# Nanobody replacements against DNA mismatch repair protein MutT

The target, MutT: MPIPDFIVEIRRKIGTDPLWLPGVKAAVTRENQGTEVLLVQRADNGKWTLPAGILEPGEEPAVGCMREVLEETGIEARVTKLAGIATTDLMVYPNGDQAQYLDIIFALEYFSGTAHVADDENLAVQWSKVDDLPADCPPKHRRAIEWALDNSPAPKFVT

The starting nanobody, numbered sequentially along its chain: EVQLVESGGGLVQPGGSLRLSCTASGMIDRILVMGWYRQAPGNQRELAATINSRGTTYYADSVKGRFTISRDKNTVYLQMNSLKPEDTAVYYCHLFALLSKRTFGIYWGQGTQVTVSS

Backbone model:
Amino acid sequence: MPIPDFIVEIRRKIGTDPLWLPGVKAAVTRENQGTEVLLVQRADNGKWTLPAGILEPGEEPAVGCMREVLEETGIEARVTKLAGIATTDLMVYPNGDQAQYLDIIFALEYFSGTAHVADDENLAVQWSKVDDLPADCPPKHRRAIEWALDNSPAPKFVT
Amino acid sequence: EVQLVESGGGLVQPGGSLRLSCTASGMIDRILVMGWYRQAPGNQRELAATINSRGTTYYADSVKGRFTISRDKNTVYLQMNSLKPEDTAVYYCHLFALLSKRTFGIYWGQGTQVTVSS
Repeated sequence: MPIPDFIVEIRRKIGTDPLWLPGVKAAVTRENQGTEVLLVQRADNGKWTLPAGILEPGEEPAVGCMREVLEETGIEARVTKLAGIATTDLMVYPNGDQAQYLDIIFALEYFSGTAHVADDENLAVQWSKVDDLPADCPPKHRRAIEWALDNSPAPKFVT
Repeated sequence: EVQLVESGGGLVQPGGSLRLSCTASGMIDRILVMGWYRQAPGNQRELAATINSRGTTYYADSVKGRFTISRDKNTVYLQMNSLKPEDTAVYYCHLFALLSKRTFGIYWGQGTQVTVSS
């Protein structure tokens, strides 16, 4: 996901210092001879992750989540539940910028579109079988997928 | 209905070994992931190791090279070698399973205490 303008402005004032920001993760699923989840391969580290992004000021989390999916992958998806909330690890980007996120995780159902690289932040986009995720999918992204797929409607959290 | 039965915890000296086991039972169509999380006093529950339906393993950096996860049918094992005091925690068996066509579930064991003290 491209760096939002409000972050660019903040970075002019604080440089690379750590930011605490609201973020979303999108577990978009479809049925295709089994359940598949939409993954993106990050350009900055090569890892396979859920589509994710920073919420804009004033943006509702579910709206921002659907926007990020469309912007990164070209997929239109509909939020079906709040899967949970957590925090991310501290992210240190190649340019030295640091951020950590409130991690708002949604389950979404595929509605339309063909998955493709739709921004400059990702190397690839794919549908992956949920029982055959890439080995380098990070544990918090794998947890988010489980939370999204779990049959309980109640959102998950860590205690 | 779905149940996880854990065993193998205990008290051990630093450098020692323990083997945990966890057996899943009940109406399960397919086991997708089994593994172990752990929680030390005052800390959050953290992932230690997992194994998926294809036999692919994942290890947290803190245990890599010392712990080995394996699976035989519905039973997952965690071989813990070169144990350190910082491995002291309650270890929870974790299951992510397909229960029927499109119904998934996450299940946890009751927890098994592992204590490493000199």

All structures and binding outcomes here were predicted by computation, not measured.

## Trial 1: V33D, R54K and G105L

Together, V33D in CDR1, R54K in CDR2 and G105L in CDR3 were predicted to improve binding. Where G105 had only grazed the target's D150, leucine packed against N151 and S152, and the binder's F104 gained a backbone hydrogen bond to N151. K54 still lay against the target's D132 but lost the arginine's salt bridge. D33 put a negative charge near the target's E146, which valine had hardly touched. The added packing may have outweighed these electrostatic costs, although no replacement was tested alone. This variant became the reference.

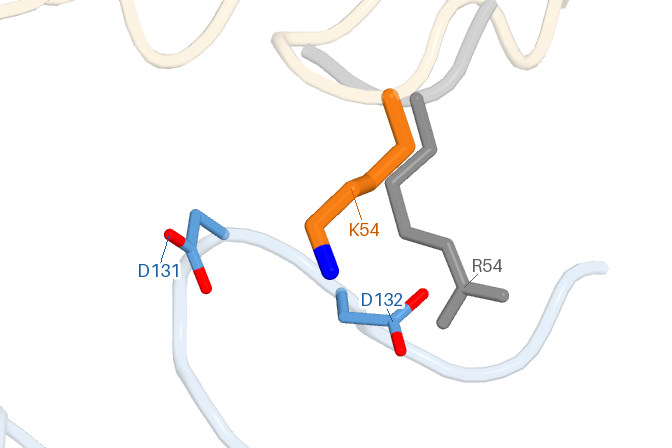
R54K beside the target's D131 and D132, with the old side chain in gray, the new one in orange and target residues in blue. Only one of the repeated predictions is pictured each time, with dashes for its possible hydrogen bonds; only those that persist from model to model count as bonds in the text.

## Trial 2: F96I

F96I, in CDR3, was predicted to impair binding severely. In the reference, the phenylalanine rested on E146 and L149 of a target helix, whereas the variant could not be placed reliably on the target. Isoleucine is also hydrophobic, so the ring's reach and flat face probably mattered here.

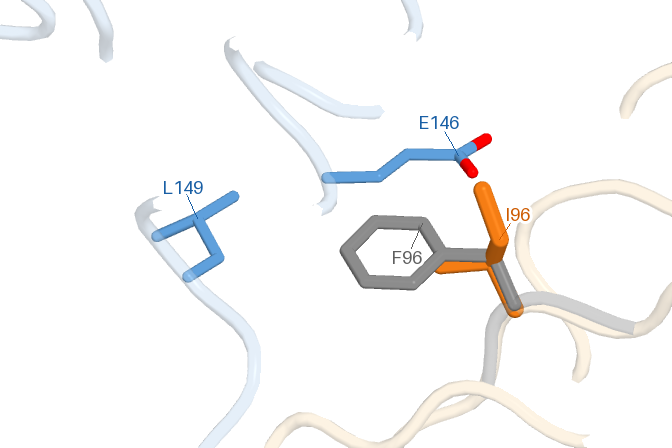
F96I overlaid on the reference pose, near the target's E146 and L149.

## Trial 3: I106K

Lysine in place of CDR3's I106 was predicted to be very damaging. The isoleucine had packed against the target's E146, W147 and D150, with a backbone hydrogen bond to D150. No dependable complex emerged for lysine. Despite the acidic neighbours, the site seemed to call for close nonpolar packing more than a complementary charge.

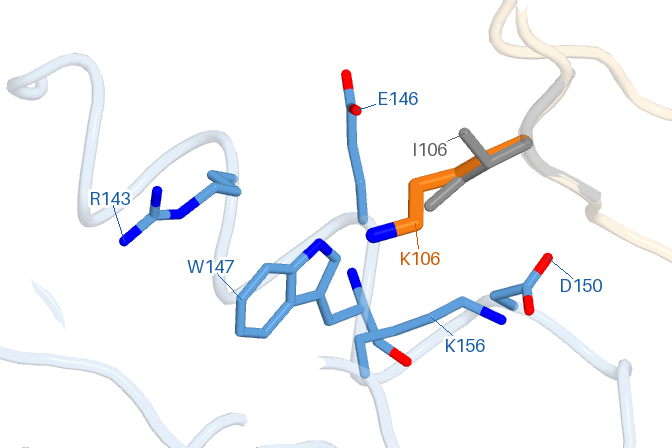
I106K overlaid on the reference pose, among the target's R143, E146, W147, D150 and K156.

## Trial 4: H94R, F96H and L105K

The CDR3 combination of H94R, F96H and L105K was predicted to impair binding heavily. In the reference, H94 hydrogen-bonded to the target's E146, F96 covered E146 and L149, and L105 lay on N151 and S152. The variant's position was uncertain. Losing F96 might have sufficed, given trial 2, but the three effects could not be separated.

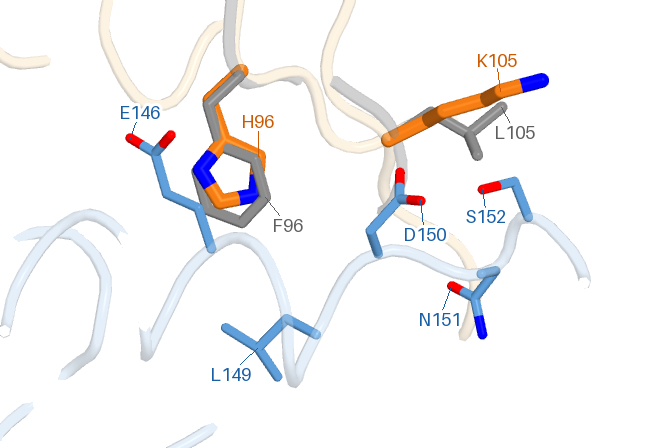
F96H and L105K overlaid on the reference pose, with the target's E146, L149, D150, N151 and S152.

## Trial 5: F96R

On its own, F96R was predicted to be highly damaging, and it yielded no convincing binding arrangement. Arginine could in principle pair with the target's E146, but it is a poor substitute for a nonpolar ring against L149. The target's nearby R142 and R143 may also have disfavored another positive charge.

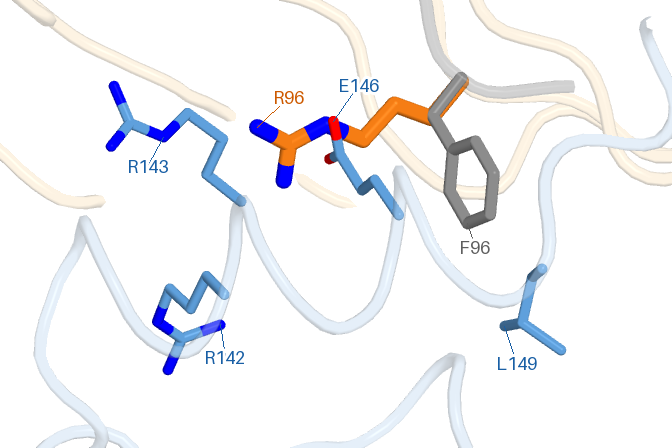
F96R overlaid on the reference pose, near the target's R142, R143, E146 and L149.

## Trial 6: N52S, Y58F and I106V

Combining N52S and Y58F in CDR2 with I106V in CDR3 was predicted to impair binding sharply. N52 had only brushed the target's D131, while Y58 in the reference packed on A135 and R142 and hydrogen-bonded to R142. Phenylalanine lacks the tyrosine hydroxyl, and valine offers less surface than isoleucine to the target's E146, W147 and D150. With no trustworthy model of the complex, the loss could not be assigned to one replacement.

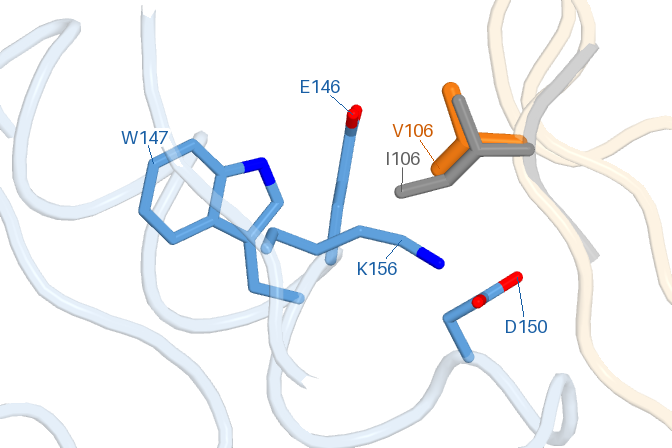
I106V overlaid on the reference pose, beside the target's E146, W147, D150 and K156.

## Trial 7: L32F

Enlarging L32 of CDR1 to phenylalanine was predicted to be very damaging. The ring kept leucine's contact with the target's D131 and also reached V130, but other interactions disappeared. The binder's F104 came off V130, S53 lost its hydrogen bond to the D131 backbone, and R102 lost its salt bridge to the target's E31. The extra bulk apparently displaced useful neighbours.

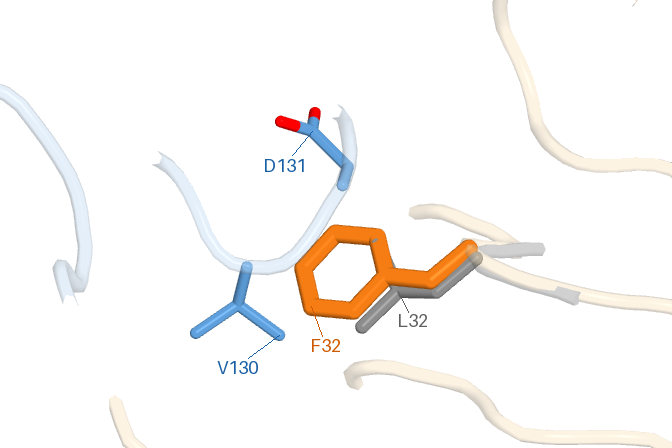
L32F against the target's V130 and D131.

## Trial 8: Y58R

Y58R, in CDR2, was predicted to impair binding greatly. Tyrosine had lain against the target's A135 and R142, hydrogen-bonding to the latter, and the variant found no well-defined placement. Arginine would remove an aromatic surface from this proline-rich patch and bring like charges together, either of which could explain the result.

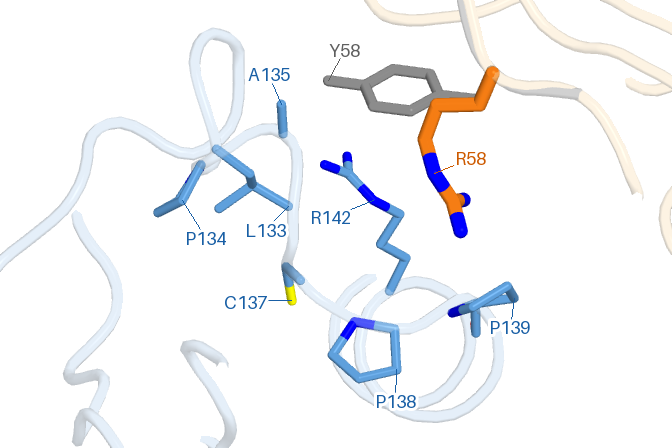
Y58R overlaid on the reference pose, near the target's P134, A135, P138, P139 and R142.

## Trial 9: F104Y

Adding a hydroxyl through F104Y in CDR3 was predicted to be advantageous. Tyrosine preserved the ring's packing on the target's T35, V130 and L149, along with the backbone hydrogen bonds to N151, and added a hydrogen bond to T35. The binder's L32 also reached V130. The gain probably came from engaging a polar partner at the edge of a hydrophobic patch without sacrificing the fit. Y104 was carried into the new reference.

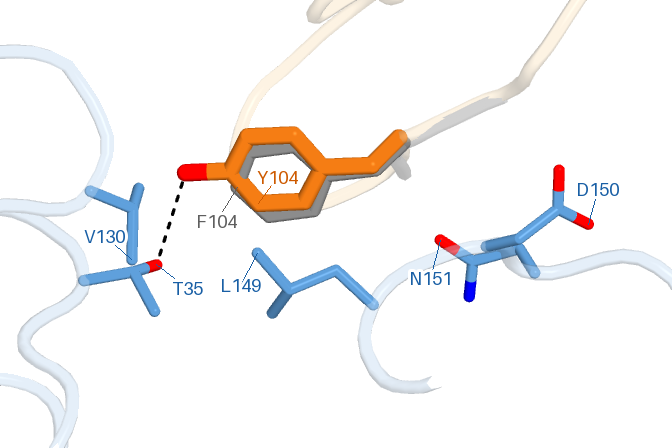
F104Y among the target's T35, V130, L149, D150 and N151.

## Trial 10: I106V

Tested alone, I106V was predicted to impair binding. Valine kept the packing on the target's E146 and D150 and the backbone hydrogen bond to D150, but fell short of W147. Elsewhere, the binder's Y104 lost its packing on T35 and a backbone hydrogen bond to N151, and framework Q39 lost its hydrogen bond to the target's T159 backbone. Although binder Y58 gained contact with P139, removing one methyl group seemed to loosen the wider interface.

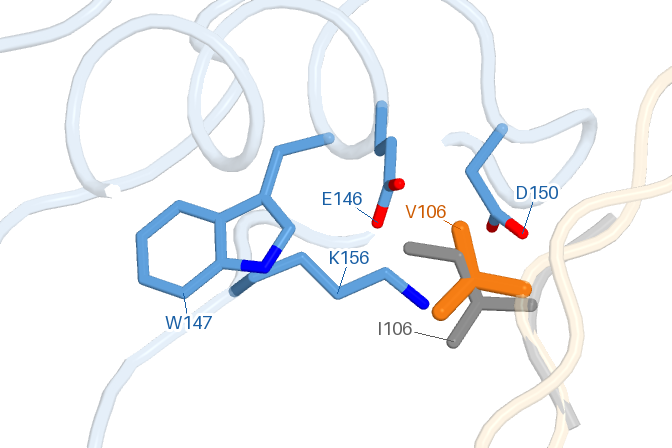
I106V beside the target's E146, W147, D150 and K156.

## Trial 11: R102Q

R102Q, in CDR3, was predicted to be tolerated, with little change in binding. Glutamine still packed on E31 in a target strand and replaced the salt bridge with a hydrogen bond, while the binder's Q44 lost contact with the target's V158. A neutral polar partner apparently served about as well as a charged one. The reference kept R102.

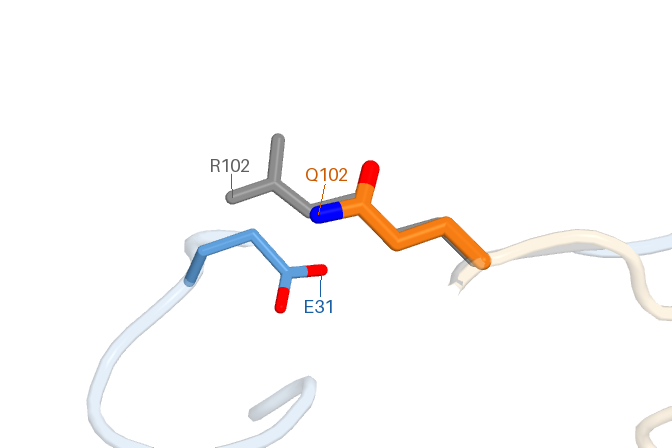
R102Q next to the target's E31.

## Trial 12: I106H

Histidine at binder position 106 was predicted to be severely damaging, and the complex could not be modelled with confidence. Its flat, polar ring presumably could not reproduce the fit of branched isoleucine against the target's E146, W147 and D150.

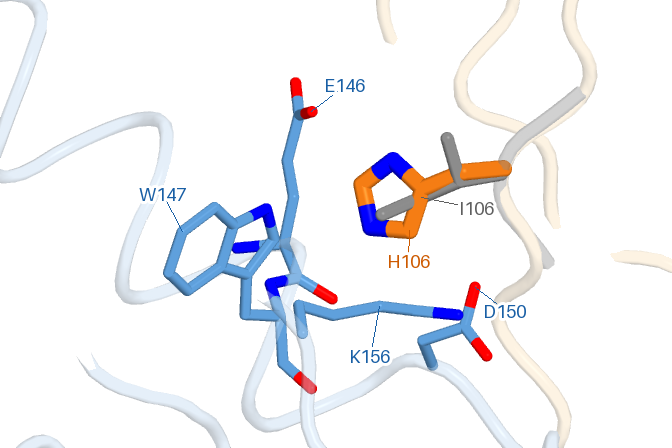
I106H overlaid on the reference pose, with the target's E146, W147, D150 and K156.

## Trial 13: T103N

The CDR3 replacement T103N was predicted to improve binding. Threonine had simply packed against N151 in a target loop, whereas asparagine hydrogen-bonded to it. The binder's Y58 gained packing on P139, and Y104 gave up a backbone hydrogen bond to N151 while retaining the link between the two main chains. An amide can both donate and accept hydrogen bonds, which plausibly suited this polar partner. The variant became the reference.

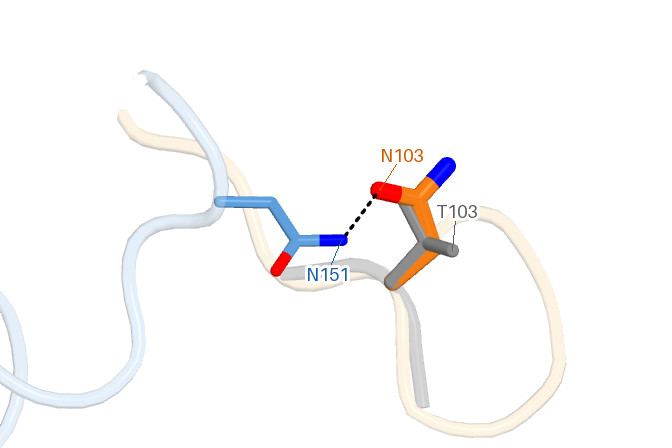
T103N next to the target's N151.

## Trial 14: L105S

Shrinking L105 to serine was predicted to leave binding about the same. In this reference, the leucine packed on the target's N151, and serine hydrogen-bonded to that residue instead. The two contacts appeared interchangeable, suggesting that this CDR3 position did not require hydrophobic bulk. L105 was retained.

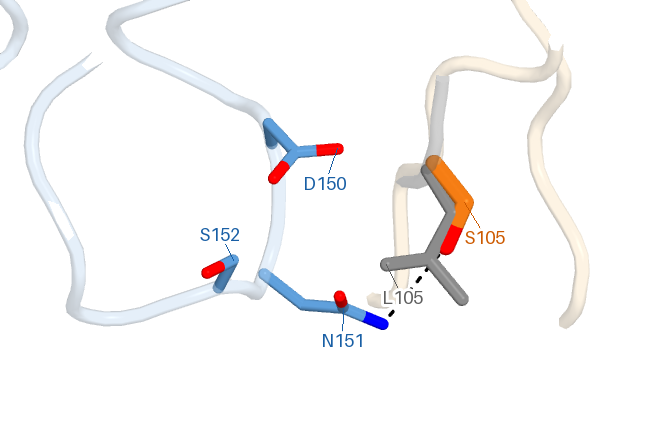
L105S near the target's D150, N151 and S152.

## Trial 15: R102Q

With N103 now alongside it, R102Q was again predicted to be tolerated. This time glutamine packed on the target's E31 with neither a salt bridge nor a hydrogen bond, which strengthened the inference that the charge pair contributed little. The reference was unchanged.

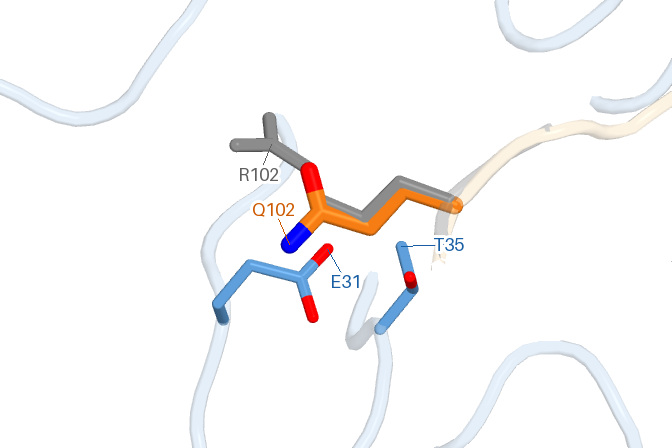
R102Q with the target's E31 and T35.

## Trial 16: F96S

F96S was predicted to impair binding drastically. The nanobody adopted a different pose, in which serine hydrogen-bonded to the target's E76, in place of phenylalanine's packing on E146 and L149. As with the other replacements here, losing the phenyl ring seemed to remove an anchor for the original arrangement.

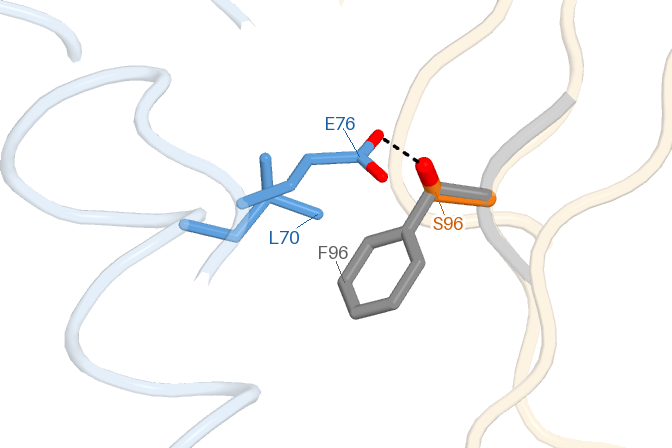
F96S near the target's L70 and E76, with the earlier binder overlaid on the new pose.

## Trial 17: I106V

In the reference containing N103, I106V was predicted to be highly damaging, more so than in trial 10. Valine retained its packing on the target's E146 and its backbone hydrogen bond to D150, but no longer packed on either W147 or D150. The binder's Q39 again lost its bond to the T159 backbone. Poorer coverage by the shorter side chain may explain the larger penalty.

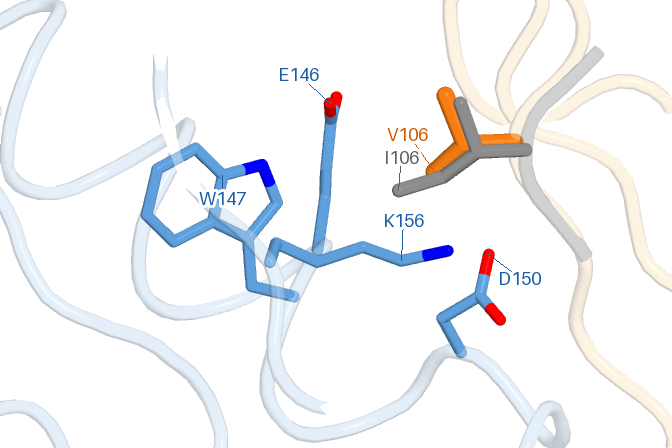
I106V among the target's E146, W147, D150 and K156.

## Trial 18: S53N

S53N, in CDR2, was predicted to be tolerated without a clear gain. Asparagine kept serine's hydrogen bond to the target's D131 backbone and added packing on that residue. Meanwhile, the binder's Y58 gained a hydrogen bond to the A135 backbone but came off P139. These changes seemed to balance, and S53 stayed.

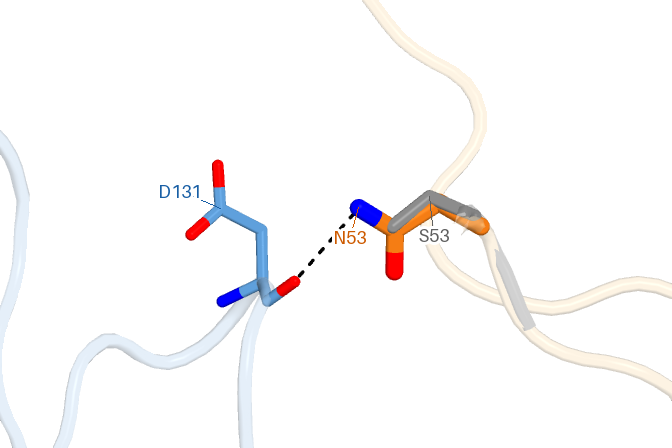
S53N beside the target's D131.

## The final design

The best design came from trial 13 and carried V33D, R54K, T103N, F104Y and G105L. It was predicted to bind far better than the starting nanobody, with a confidently modelled interface.

Its sequence: EVQLVESGGGLVQPGGSLRLSCTASGMIDRILDMGWYRQAPGNQRELAATINSKGTTYYADSVKGRFTISRDKNTVYLQMNSLKPEDTAVYYCHLFALLSKRNYLIYWGQGTQVTVSS

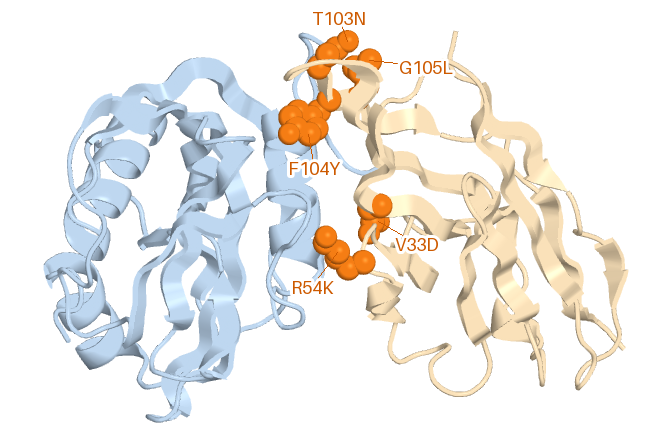
The whole final complex, with the target in pale blue, the binder in pale orange and side chains that differ from the start as orange spheres.

## What the predictions favor against MutT

The predictions favored closely fitted CDR3 side chains on the target helix bearing E146, W147 and L149. Binder position 96 needed phenylalanine and position 106 needed isoleucine, as every alternative tried was predicted to be damaging. Tyrosine at 104 combined packing on the target's V130 and L149 with a hydrogen bond to T35, and asparagine at 103 suited N151.

Outside CDR3, the models favored keeping Y58 against the target's P139 and R142, and leucine rather than a bulkier ring at binder position 32. There was more freedom at 53, 102 and 105, where neutral polar replacements were tolerated. The individual value of D33 and K54 remained unresolved.

The changes to avoid were shrinking the side chains at binder positions 96 and 106, crowding the target's V130, and putting positive charges in place of the packing residues at 58, 96 or 106, even where acidic target residues lay close by. Single replacements brought predicted gains when they left those anchors intact and added a hydrogen bond nearby.